Reading an antibody interface on prefoldin subunit 1

The starting design is an antibody Fv that sits across the helices of prefoldin subunit 1, touching stretches from both ends of its sequence.

Target: MAVPAGLPVDQELKKAFQELQTKMISTQQQLKVADAQIEAQRRLQQHAKLTDKEISSLPEETRVYEGVGRMFLLQPIPTVRENLKTKMESSDEKIKKLQSNKTYLERNVKESQENIREMIMQKKAAS

Starting design: VH: EVKLLESGPGLVQPSQTLSLTCTVSGFVKYINQASWVRQPPGKGLEWIAAIGAIQIGLYNSALKSRLSINRDTSKSQVFLKMNSLQTEDTAIYFCTRGILGVSHIYWGPGTMVTVSS VL: DIQMTQSPPSLSASLGDKVTITCQASQDGHWSNAWYQQKPGKAPRQLIRYRHWSRLGTPSRFSGSGSGRDFSFSISNVASEDIASYYCLQLYLAHTFGAGTKLEIK

Every structure and outcome here reflects a computer prediction, not a laboratory measurement. Numbering runs sequentially along each chain. Binder residues are marked heavy or light, and unmarked residues belong to the target.

Heavy Leu100 rests on a hydrophobic patch of Leu13, Ala16, Phe17 and Met119, while heavy Ile54 lies along Lys110, Glu111 and Glu114. Light Tyr92 and light Leu93 meet Tyr104, and light Arg49 forms a salt bridge with Glu19. Each trial modifies the best design so far, called the template, and is compared with it.

Trial 1 combines heavy F27M with light S54A and Y92W, and computed binding goes down sharply. In the template, heavy Phe27 touches Val9, light Ser54 grazes Lys15, and light Tyr92 hydrogen bonds to Asn101. Tryptophan is bulkier and lacks tyrosine's hydroxyl, which may matter, but the variant has no reliable pose to reveal a cause.

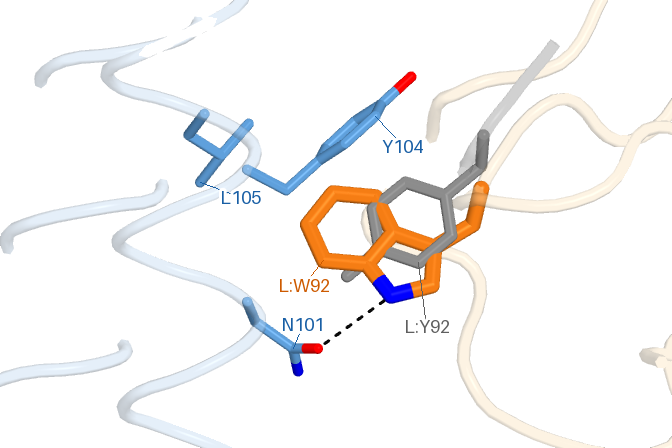
Light Y92W beside target Asn101, Tyr104 and Leu105, with the old side chain gray, the new one orange and target residues blue. Only one of the repeated predictions is pictured each time, with dashes for its possible hydrogen bonds; a bond that most other predictions lack is treated as absent in the text.

Trial 2 makes light H30L, R55A and L93F, and the modelled interaction gets stronger. Light Leu30 trades histidine's hydrogen bonds to Gln30 and Asn101 for packing against Asn101, Tyr104 and Leu105. Light Phe93 keeps the Tyr104 contact and also reaches Thr103 and Arg107, while light Ala55 gives up a salt bridge to Glu12. Wider nonpolar coverage around Tyr104 plausibly outweighs the lost polar bonds, though no substitution can be credited alone. All three enter the template.

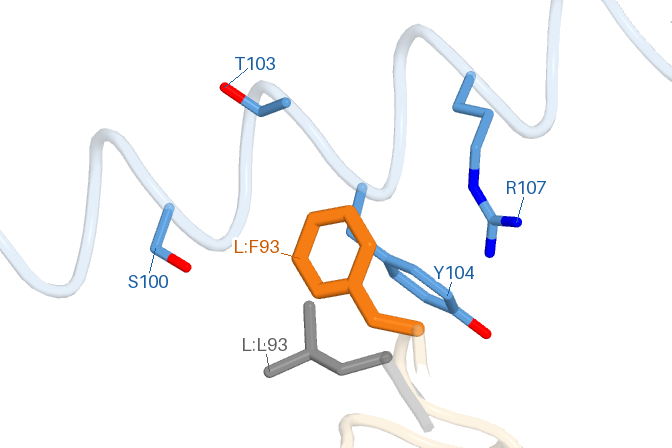
Light L93F beside target Ser100, Thr103, Tyr104 and Arg107.

In trial 3, heavy Y30L with light L30D and S32T makes the modelled interaction much weaker. Heavy Tyr30 had rested on Met119 and Gln122, light Leu30 on Tyr104 and Leu105, and light Ser32 had brushed Tyr104. The variant cannot be placed with confidence, but a charged aspartate probably suits that nonpolar surface poorly.

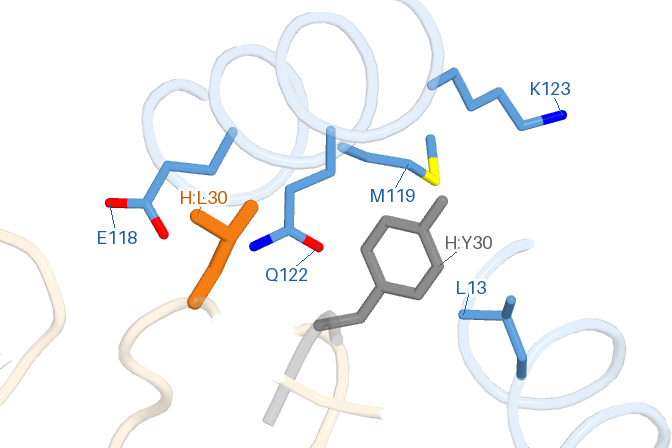
Heavy Y30L laid onto the template's pose, near target Leu13, Met119 and Gln122.

Trial 4 brings heavy A53P and G101D together with light Q27G and W31G. Computed binding goes up. Heavy Asp101 forms a salt bridge with Lys23, where glycine had only skimmed Asn115. Heavy Pro53 loses alanine's backbone hydrogen bond to Glu111 but lies against Glu111, Glu114 and Glu118, and its ring may steady the loop. Nearby, heavy Gln55 gains a backbone hydrogen bond to Glu111, and heavy Arg71 replaces heavy Lys75 as the partner of Glu118.

The light-chain glycines give up a hydrogen bond to Lys97 and the tryptophan's marginal contacts. The gain may therefore come from the heavy chain, although the effects are not separated. All four substitutions carry forward.

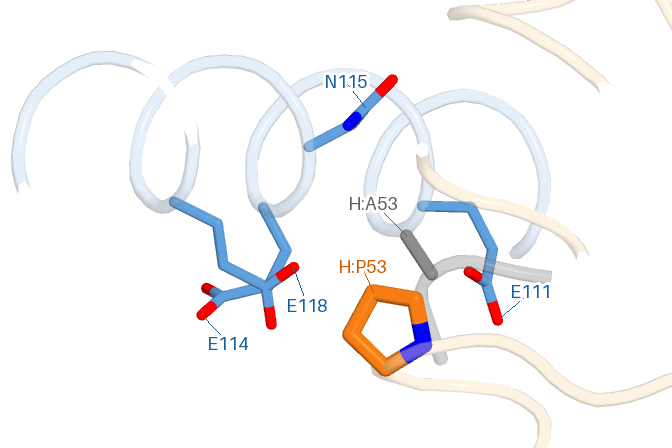
Heavy A53P beside target Glu111, Glu114, Asn115 and Glu118.

Trial 5 tests heavy G52H, P53R and L100M, and computed binding drops steeply. The new contacts look attractive: heavy His52 hydrogen bonds to Glu111, and heavy Arg53 pairs with Glu118. Yet heavy Gln55 and heavy Arg71 lose their bonds to those same residues, and heavy Met100 lacks leucine's contacts with Leu13, Phe17 and Leu20. The new bonds seem merely to displace old ones while hydrophobic packing shrinks.

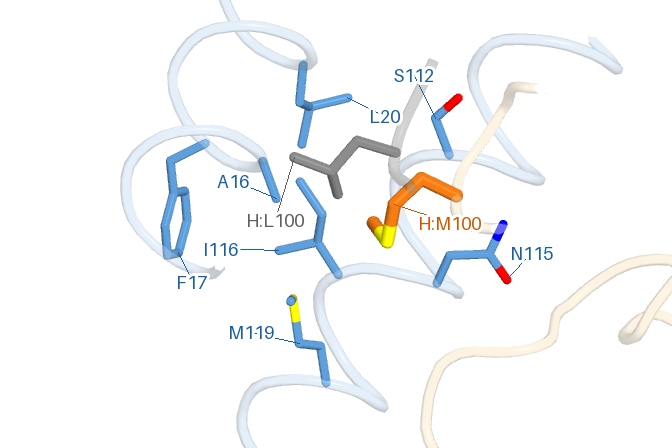
Heavy L100M among target Ala16, Phe17, Leu20, Asn115 and Ile116.

With heavy Y30S and I54K plus light L30Q and Y92W, trial 6 gives a far weaker modelled interaction. The pose shifts, and the first three positions lose nearly all their packing. Light Trp92 still lies against Asn101 and Tyr104, but without tyrosine's hydrogen bonds to Ser100 and Asn101. Heavy Lys54 may also be repelled by Lys110, despite the neighbouring glutamates.

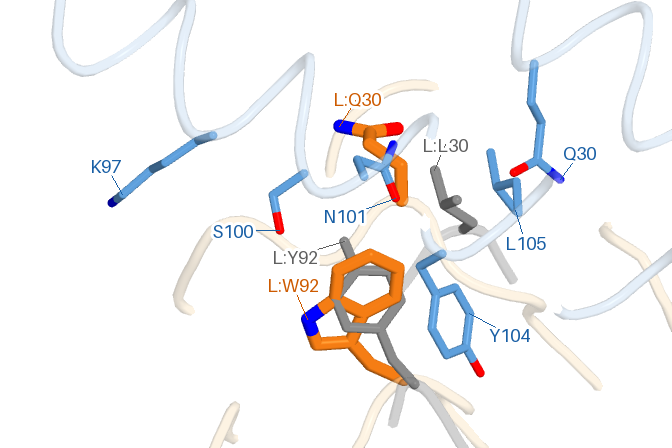
Light Y92W and L30Q with target Gln30, Ser100, Asn101, Tyr104 and Leu105.

Trial 7 introduces light S32T, Y50T and L91Y, and computed binding falls a long way. In the template, light Ser32 and the backbone of light Leu91 hydrogen bond to Tyr104, while light Tyr50 leans on Lys23. Larger residues could crowd Tyr104, and threonine may fall short of Lys23, but there is no dependable pose to check this against.

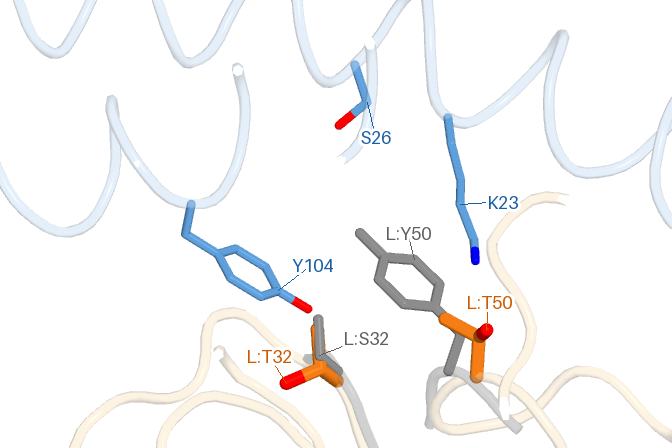
Light S32T and Y50T laid onto the template's pose, with target Lys23, Ser26 and Tyr104.

Trial 8 pairs heavy Q55S with light L56F and Y92G, and the modelled interaction weakens greatly. Heavy Gln55 had bonded to Arg107, and light Leu56 had touched Gln11, Glu12 and Lys15. The new arrangement is uncertain, but glycine at light 92 removes both the ring that meets Tyr104 and its hydrogen-bonding hydroxyl, a likely cost.

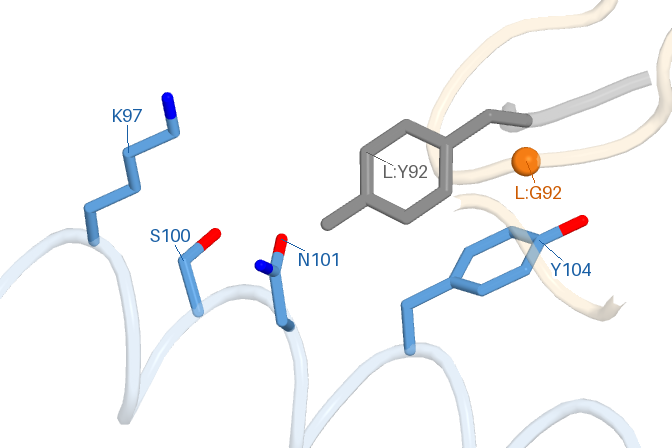
Light Y92G beside target Lys97, Ser100, Asn101 and Tyr104.

Heavy N32S and I54G join light Y92N in trial 9, sending computed binding far down. Heavy Ser32 loses the Asn115 contact, heavy Gly54 only grazes Glu111, and light Asn92 makes just a backbone hydrogen bond to Tyr104. The binder shifts, bringing heavy Asp101 near the like-charged Glu19. Smaller side chains on both chains apparently leave the pose poorly supported.

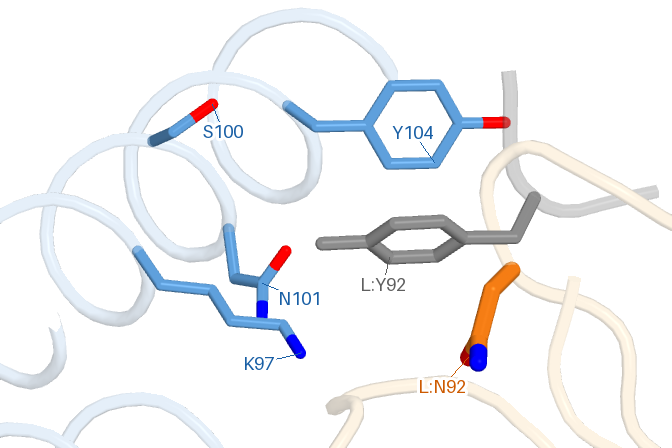
Light Y92N beside target Lys97, Ser100, Asn101 and Tyr104.

Trial 10 repeats heavy N32S and I54G, now with heavy Q55G. The modelled interaction gets much weaker. This time heavy Ser32 touches and hydrogen bonds to Asn115, but the glycines lose isoleucine's packing and glutamine's bonds to Arg107 and Glu111. Since light Tyr92 is retained, the heavy substitutions suffice for a large loss, perhaps by leaving their loop too bare and flexible.

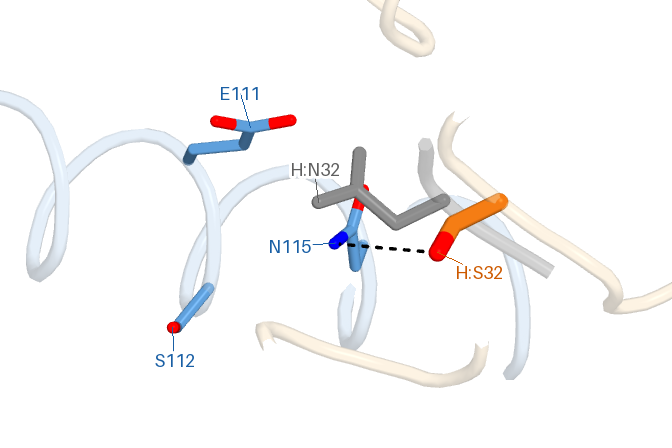
Heavy N32S beside target Glu111, Ser112 and Asn115.

In trial 11, heavy I54T with light Y50F and F93K lowers computed binding markedly. Heavy Thr54 hydrogen bonds to Glu111 but no longer covers Lys110 or Glu114. Light Lys93 bonds to Ser100 but leaves Thr103, and light Phe50 loses hold of Lys23. The added hydrogen bonds seem not to repay the lost packing, possibly because exposed polar groups already bond well with water.

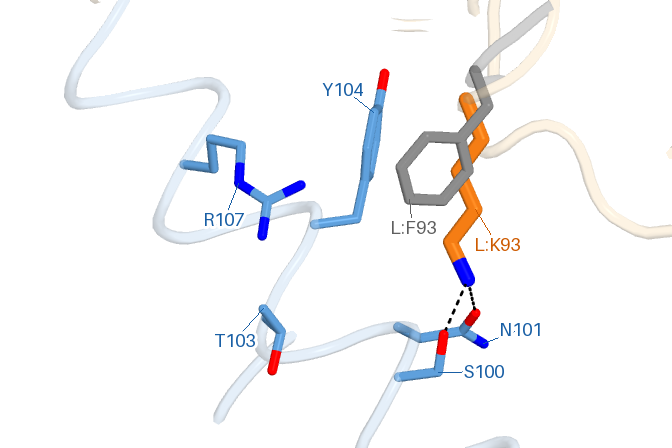
Light F93K beside target Ser100, Thr103, Tyr104 and Arg107.

Trial 12 makes heavy Q55R with light S32I and F93L, and the modelled interaction becomes far weaker. Heavy Arg55 finds no stable partner, perhaps repelled by Arg107, to which glutamine had bonded. Light Ile32 touches Tyr104 without serine's hydrogen bond, and light Leu93 keeps Tyr104 but loses Ser100 and Thr103. The pose moves, separating heavy Arg71 from Glu118.

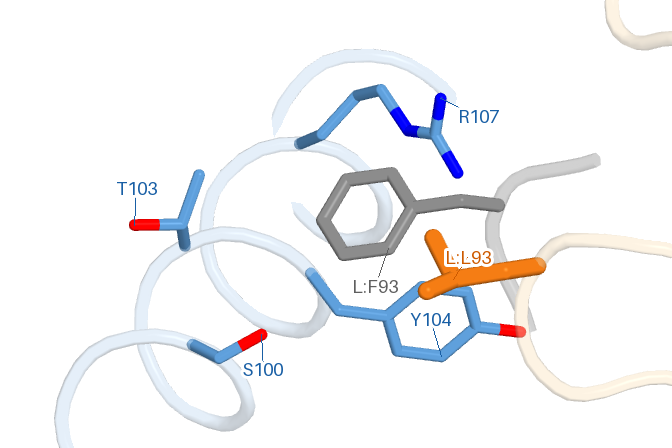
Light F93L beside target Ser100, Thr103, Tyr104 and Arg107.

Trial 13 combines heavy P53Y with light Y50K and W53K, and computed binding goes down heavily. Light Tyr50 and light Trp53 had both rested against Lys23, so lysines would put positive charge beside positive charge. Tyrosine may also fit badly in proline's place. With no trustworthy pose, both explanations remain tentative.

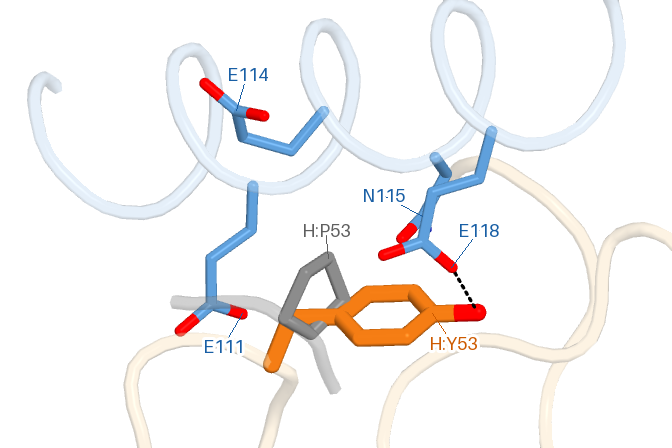
Heavy P53Y beside target Glu111, Glu114, Asn115 and Glu118.

Trial 14 makes heavy Q55G and D101A with light Y92N, leaving the modelled interaction much weaker. These substitutions remove the side chains that bonded to Arg107, paired with Lys23 and lay across Asn101 and Tyr104. No clear pose emerges, and any of these losses could contribute.

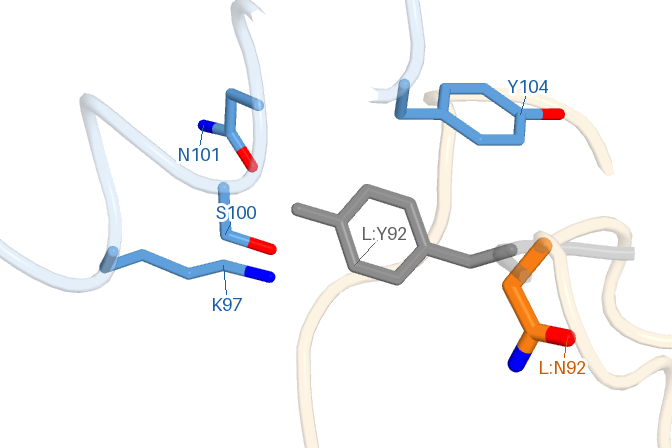
Light Y92N laid onto the template's pose, near target Ser100, Asn101 and Tyr104.

The best design overall is the template from trial 4, with predicted binding far stronger than at the start. It carries heavy A53P and G101D and light Q27G, H30L, W31G, R55A and L93F, and its interface is modelled with confidence.

Final design: VH: EVKLLESGPGLVQPSQTLSLTCTVSGFVKYINQASWVRQPPGKGLEWIAAIGPIQIGLYNSALKSRLSINRDTSKSQVFLKMNSLQTEDTAIYFCTRGILDVSHIYWGPGTMVTVSS VL: DIQMTQSPPSLSASLGDKVTITCQASGDGLGSNAWYQQKPGKAPRQLIRYRHWSALGTPSRFSGSGSGRDFSFSISNVASEDIASYYCLQLYFAHTFGAGTKLEIK

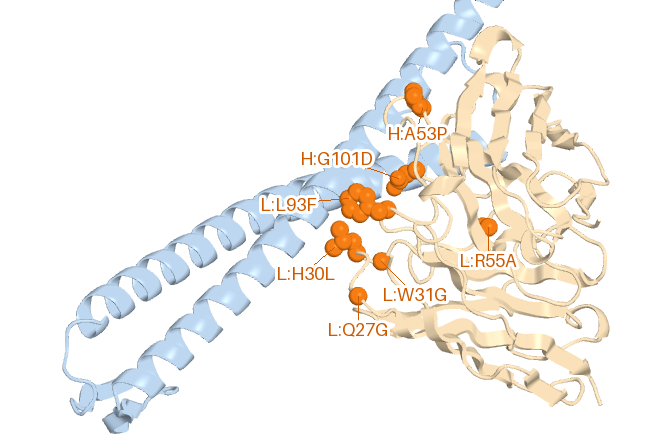
The whole final complex, with the target pale blue, the binder pale orange and side chains that differ from the start as orange spheres.

For this target, the predictions favor nonpolar packing supported by well-placed polar bonds. On the heavy chain, that means leucine at 100 on the patch around Phe17, and proline, isoleucine and glutamine at 53 to 55 around Glu111. On the light chain, it means leucine at 30, serine at 32, tyrosine at 92 and phenylalanine at 93 around Asn101 and Tyr104, with tyrosine at 50 and tryptophan at 53 against Lys23. Heavy Asp101, heavy Arg71 and light Arg49 supply opposite charges for Lys23, Glu118 and Glu19, respectively.

Because the substitutions came in groups, each preference is an inference. Taken together, the predictions favor keeping light Tyr92 and avoiding glycine in place of well-packed side chains, new positive charges near Lys23 or Arg107, and trades of broad packing for an isolated hydrogen bond.